Scientist: The target is an ACT domain-containing protein from Micrococcales: MNVGERWVVLVRGADRPGTLTALTSVFSTRGVSFESLATGAVDGDVGTIAVTFRTSTRRQQLLVRTVERLSVVRSVEVYSADDPAVRAAGVVRLPDGVAFMPPSDTTVLWSGDASAGRPVLVEGSLADVTAVVGRAREQGATMTAVMVLGV

The starting design is a 92-residue minibinder: SIEEFKEVLRLILKKNFGASDEFIEKIVDEIVKQIKKNYKKEVAVEFTVIDEKEGKEYNILLIFLKDAVIIVIQAGDKVIALTFPKSFVKDN

Co-folded model of the target and the binder:
């Protein structure tokens, strides 16, 4: 259903009631399911919302134009998921007794203790976090997720 | 605000997961309950809600950080991750 390239969109909008709902409604109306949504830093009256999703280039462009027209939106920036400037977090829930071991060819920071039954939080580039989460899924992770924090 | 947070959750559950309005309120109410219970803590909370009519299992992971809450919603092979500042979900 969410086939296509992965896109990262940073939306700067008014930090007030309705902004997040309006943004979420655009995705729903266009039939684009996002993989993650993160609200972040507020600079005065402006907040940043990071969204990751998969769709065709054409549908991404149409969706972005619609978001740009929302009265609460000040700007929209689009990034390729491969852009090394894109910073991400991952959540990994491993079965009890399975050690978290990130692939040696990734560069990530992580915290938590899978052997203590706690979820592991991972931070790094979107590409590295995606690889780490993918490896954990192969090792039987019961829950995995990736979200973009920003650039 | 907590009210906008709930509205966003309803939209996601309805449009992205296909949940019925009645079942959506069950999940939203439980998430809000866990936020109120754990707001001042740094913990992880995991629970499952089953839609018996649709035979669909929703796995919810809430991670309470110092200033943010991570919410992971999983049903079948679909996963959506949300992050909000605690201030966004605080109120009343």

How does it sit?

Colleague: Every structure and binding change here is a computational prediction, not an observation. The binder's fourth strand pairs with the target's backbone at Glu35, Leu37 and Thr39. Its first helix lies against target Leu20, Thr24 and Phe34, while its sheet covers target Val91, Pro119, Leu121, Met143 and Met147.

Scientist: Taking that as the baseline, what about Glu46Asp with Lys78His? Binder Glu46 forms a salt bridge with target Arg93, and Lys78 grazes target Ser33.

Colleague: The mutant underperforms in silico. Asp46 keeps the bridge, while His78 makes no lasting contact. Either substitution could be responsible.

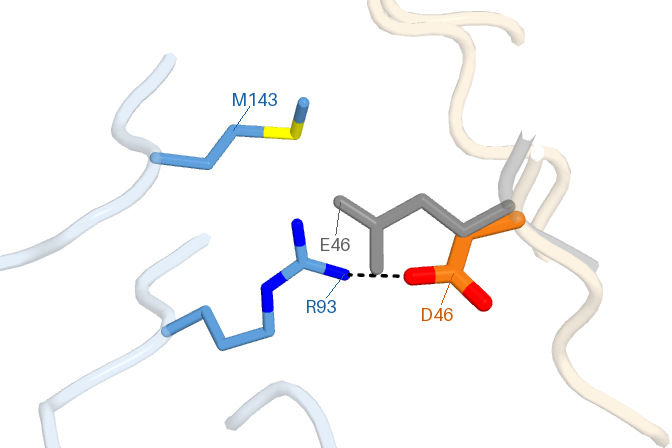
Glu46Asp near target Arg93 and Met143, with the old side chain gray, the new one orange and target residues blue. Dashes in these pictures mark polar contacts in a single prediction; the text goes by what most predictions agree on, which may be fewer bonds.

Scientist: And Ala81Gly? The alanine makes backbone hydrogen bonds with target Glu35 and Leu37 and touches target Met147.

Colleague: The modelled interaction gets weaker. Glycine keeps only the bond to target Leu37, and losing the methyl probably loosens the packing in this design.

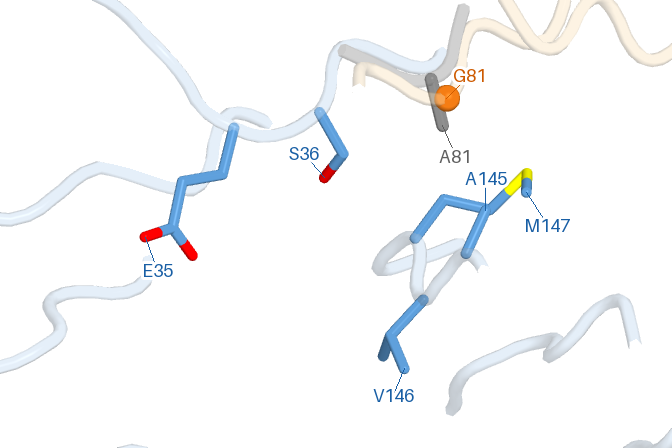
Ala81Gly beside target Glu35, Ser36 and Met147.

Scientist: Binder Gln74 hydrogen-bonds to the backbone of target Thr142. What does Gln74Phe do?

Colleague: It is predicted to diminish binding. The ring rests on target Met143 and Ala145, which apparently cannot repay the lost hydrogen bond.

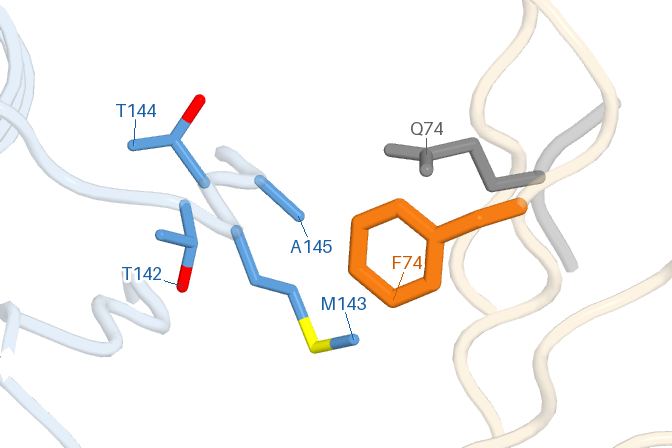
Gln74Phe beside target Thr142, Met143 and Ala145.

Scientist: What if Ala81Asn replaces that methyl against target Met147?

Colleague: The mutant is expected to be a much weaker binder. Asparagine preserves the strand pairing but trades target Met147 for Ser36 and the backbone of Val146. A larger, polar group may fit poorly here.

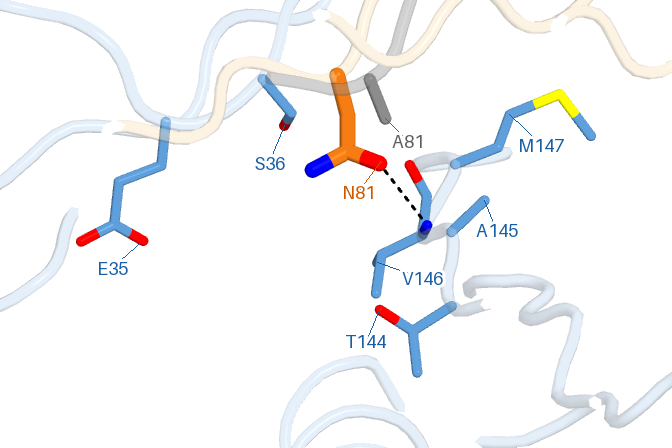
Ala81Asn among target Ser36, Val146 and Met147.

Scientist: How about Glu4Arg? The glutamate hydrogen-bonds to the backbone of target Gly18, Leu20 and Thr21, and to that threonine's side chain.

Colleague: It underperforms in silico. Arginine gains a salt bridge with target Asp15 but loses those bonds. Glutamate probably caps the start of the target helix, where exposed backbone amides favor a negative charge.

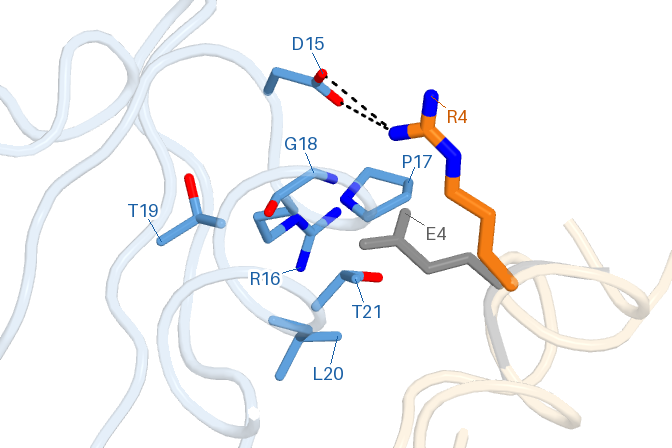
Glu4Arg near target Asp15, Gly18 and Thr21.

Scientist: Take Ile63Phe with Ile80Phe. The first isoleucine touches target Val91, Pro119 and Leu121, the second target Phe34.

Colleague: The modelled interaction gets far weaker. Both rings keep those partners, and Phe80 adds target Glu35 and Ser36, but binder Ala81 loses its backbone bond to target Glu35. The combined bulk may strain the strand pairing.

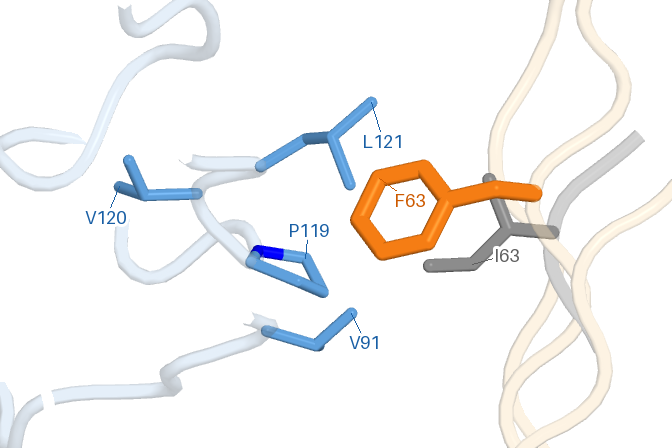
Ile63Phe against target Val91, Pro119 and Leu121.

Scientist: Binder Pro85 only brushes target Thr39. What happens with Pro85Arg?

Colleague: It is predicted to boost binding and becomes the baseline. Arginine forms a salt bridge with target Asp15, hydrogen-bonds to target Thr39 and Gly40, and touches target Val42. It likely helps through both its charge and a backbone NH, which proline lacks.

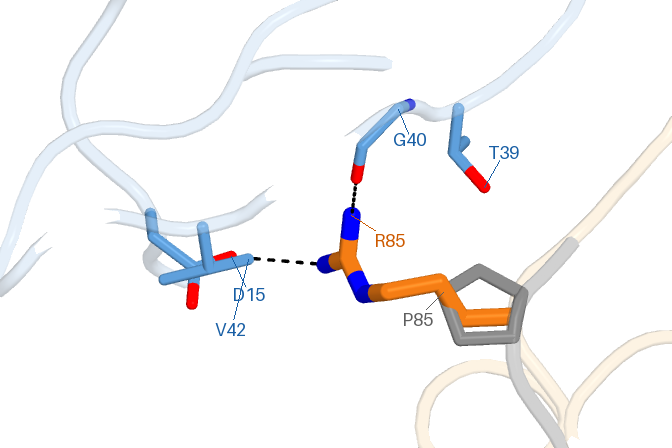
Pro85Arg with target Asp15, Thr39, Gly40 and Val42.

Scientist: Then Ala81His with Arg85Asn, changing the residues that meet target Met147 and Asp15?

Colleague: This is expected to be a weaker binder. Histidine contacts target Ser36, Ala145 and Val146 instead of Met147. Asparagine keeps the hydrogen bonds at position 85 but loses the salt bridge and packing. Both could contribute.

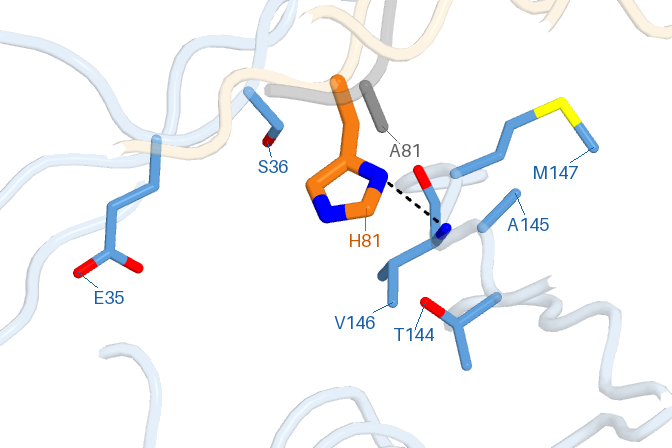
Ala81His among target Ser36, Ala145, Val146 and Met147.

Scientist: How does Ala81Gly fare on this baseline, where the alanine still touches target Met147?

Colleague: Predicted binding is about unchanged, and alanine stays. Glycine again loses target Met147 and the Glu35 bond, so the contacts don't explain why it is now tolerated.

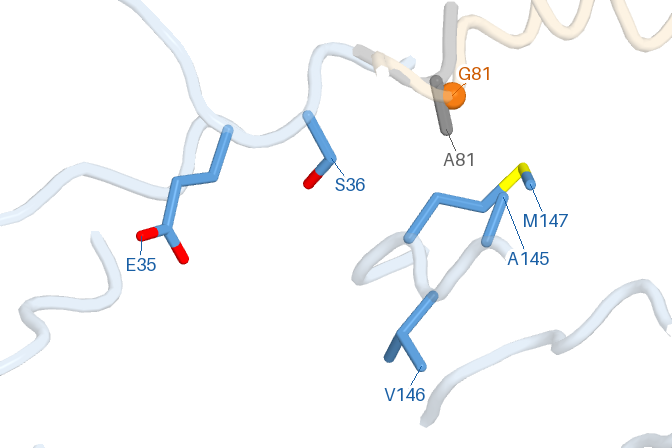
Ala81Gly near target Glu35, Ala145 and Met147.

Scientist: What about Leu65Met with Arg85Asn? The leucine touches target Leu121, and the arginine pairs with target Asp15.

Colleague: The pair is predicted to diminish binding. Methionine keeps its partner, while asparagine gives up target Asp15 and Val42. Both mutants carrying Arg85Asn slip, suggesting the arginine side chain matters, though neither isolates it.

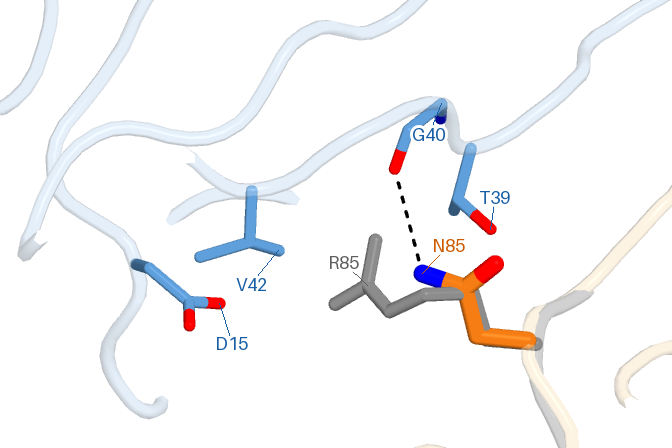
Arg85Asn near target Asp15, Thr39 and Val42.

Scientist: Binder Ile12 leans on target Phe34. And Ile12Phe?

Colleague: It underperforms badly in silico. The ring also reaches target Leu37, but binder Val8, Lys15 and Asn16 each lose a contact. Its bulk may displace the helix.

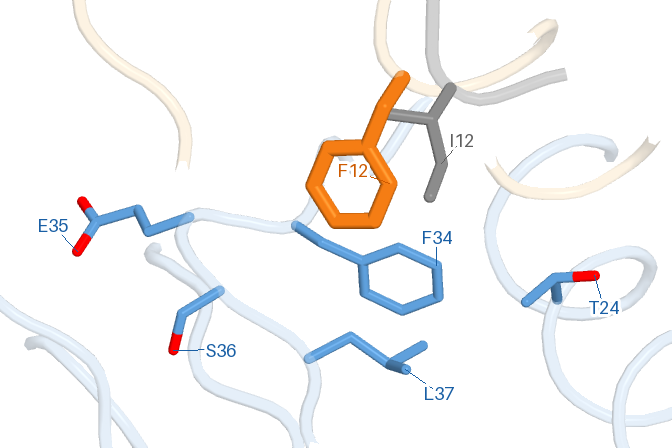
Ile12Phe beside target Thr24, Phe34 and Leu37.

Scientist: Consider Val8Lys with Glu46Asp. The valine sits against target Leu20, Thr21 and Thr24, and the glutamate bridges to target Arg93.

Colleague: The modelled interaction gets far weaker, and the binder cannot be placed reliably enough to describe contacts. Burying lysine's charge is a plausible cause, but Glu46Asp may share the blame.

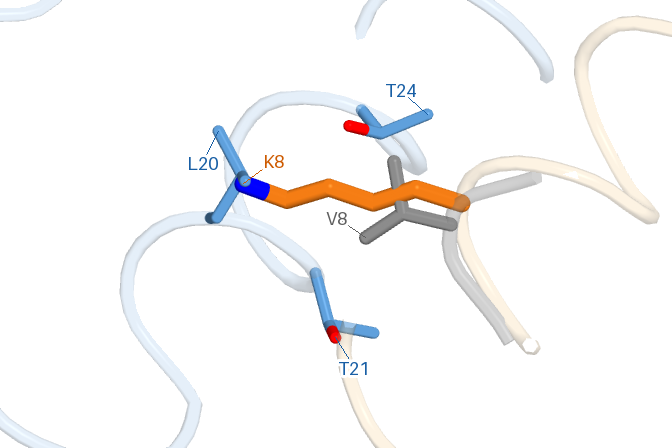
Val8Lys laid onto the baseline's pose, near target Leu20, Thr21 and Thr24.

Scientist: And Ile12Met with Glu46Gln, at the contacts with target Phe34 and Arg93?

Colleague: A weaker binder is expected. Both partners remain, but the salt bridge becomes a hydrogen bond, and binder Ile80 loses target Phe34. Lost charge or altered packing could explain it.

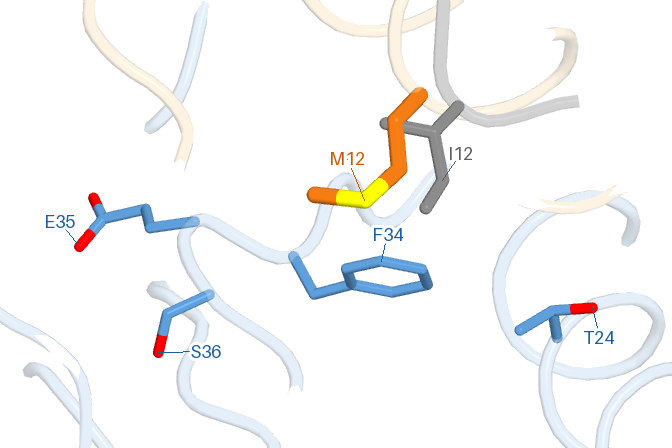
Ile12Met beside target Thr24 and Phe34.

Scientist: What of Ala81Gly with Thr83Ile? Both residues pair with the target strand, the alanine touching target Met147 and the threonine target Ala38.

Colleague: This mutant outperforms in silico, and both substitutions enter the baseline. Isoleucine keeps threonine's contacts and picks up target Met147, which glycine releases. Since Ala81Gly alone is neutral on the same baseline, the hydrophobic isoleucine likely supplies the gain, perhaps using room that glycine leaves.

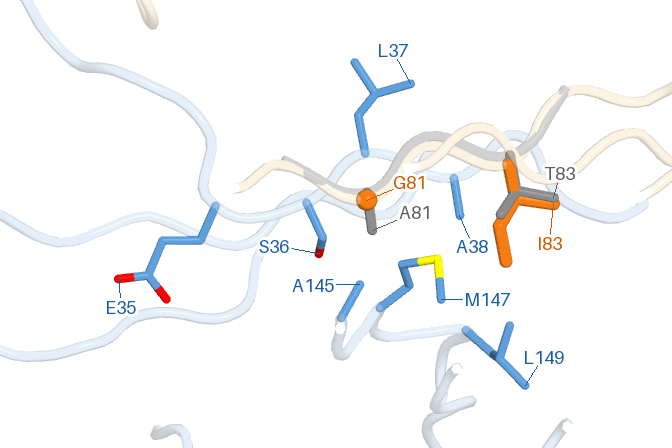
Thr83Ile and Ala81Gly with target Leu37, Ala38 and Met147.

Scientist: Binder Gln74 now touches target Met143 besides bonding to target Thr142. What does Gln74Val do?

Colleague: It is predicted to diminish binding. Valine retains only the methionine contact. As with phenylalanine, the missing hydrogen bond is the likely cost.

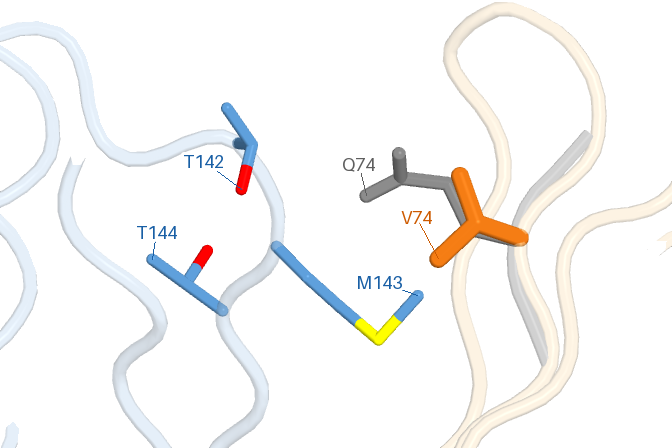
Gln74Val beside target Thr142 and Met143.

Scientist: How about Lys15Asn with Ile80Val? The lysine now rests on target Gly31, the isoleucine on target Phe34.

Colleague: The modelled interaction gets stronger, making this the baseline. Asparagine touches target Ser28 and hydrogen-bonds to the backbone of target Val32, while valine keeps the phenylalanine contact. The new bond may help, but neither substitution appears alone.

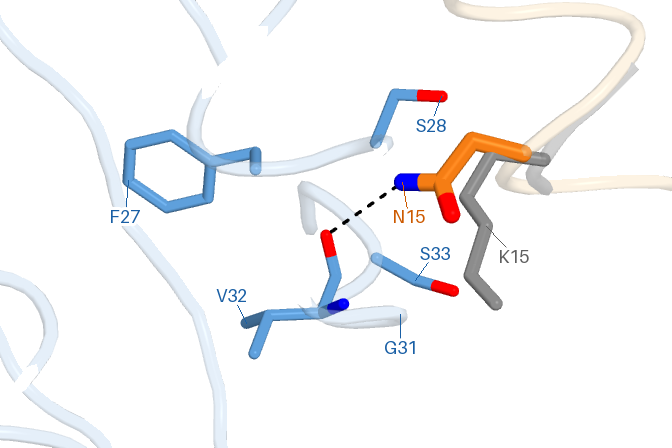
Lys15Asn near target Ser28, Gly31 and Val32.

Scientist: And Lys40Asp with Thr48Ala, where neither original residue steadily touches the target?

Colleague: Predicted binding holds about level, so the baseline stays. The replacements also make no lasting contact, which is probably why.

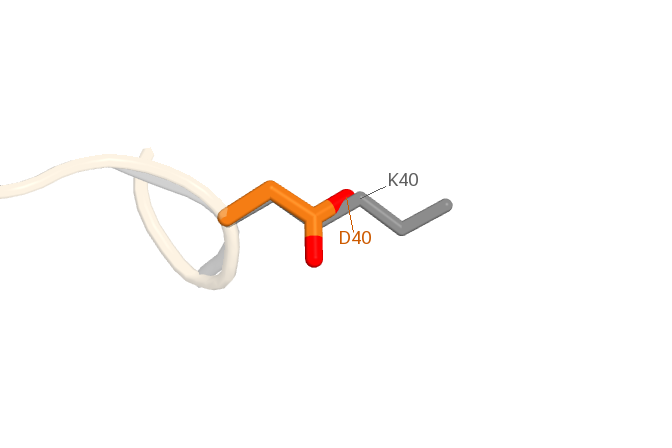
Lys40Asp, with no target residue close enough to draw.

Scientist: Which design comes out best overall?

Colleague: The one carrying Lys15Asn, Ile80Val, Ala81Gly, Thr83Ile and Pro85Arg. It has a confidently modelled interface and is expected to be a far stronger binder than the start: SIEEFKEVLRLILKNNFGASDEFIEKIVDEIVKQIKKNYKKEVAVEFTVIDEKEGKEYNILLIFLKDAVIIVIQAGDKVVGLIFRKSFVKDN

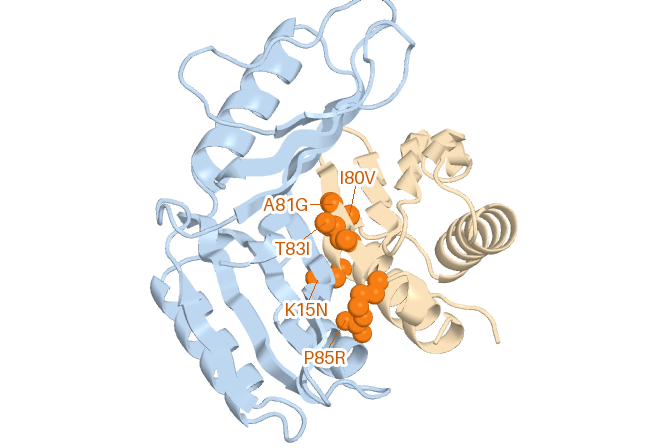
The whole final complex, with the target pale blue, the binder pale orange and side chains that differ from the start as orange spheres.

Scientist: So what does this target want from a binder?

Colleague: The predictions favor strand pairing through binder positions 81, 83 and 85, with a tiny residue at 81, isoleucine at 83 reaching target Met147, and arginine at 85 facing target Asp15. They also favor polar anchors: binder Glu4 at the start of the target helix, Gln74 at the backbone of target Thr142, probably Glu46 opposite target Arg93, and Asn15, at least alongside Val80.

Modest aliphatic side chains at binder positions 8, 12, 63 and 80 appear to suit the hydrophobic patches. The predictions argue against removing the anchors, enlarging position 81 or putting a ring at 12, and, less certainly, against rings at 63 and 80 or a charge at 8. Touching more of the target does not by itself improve predicted binding.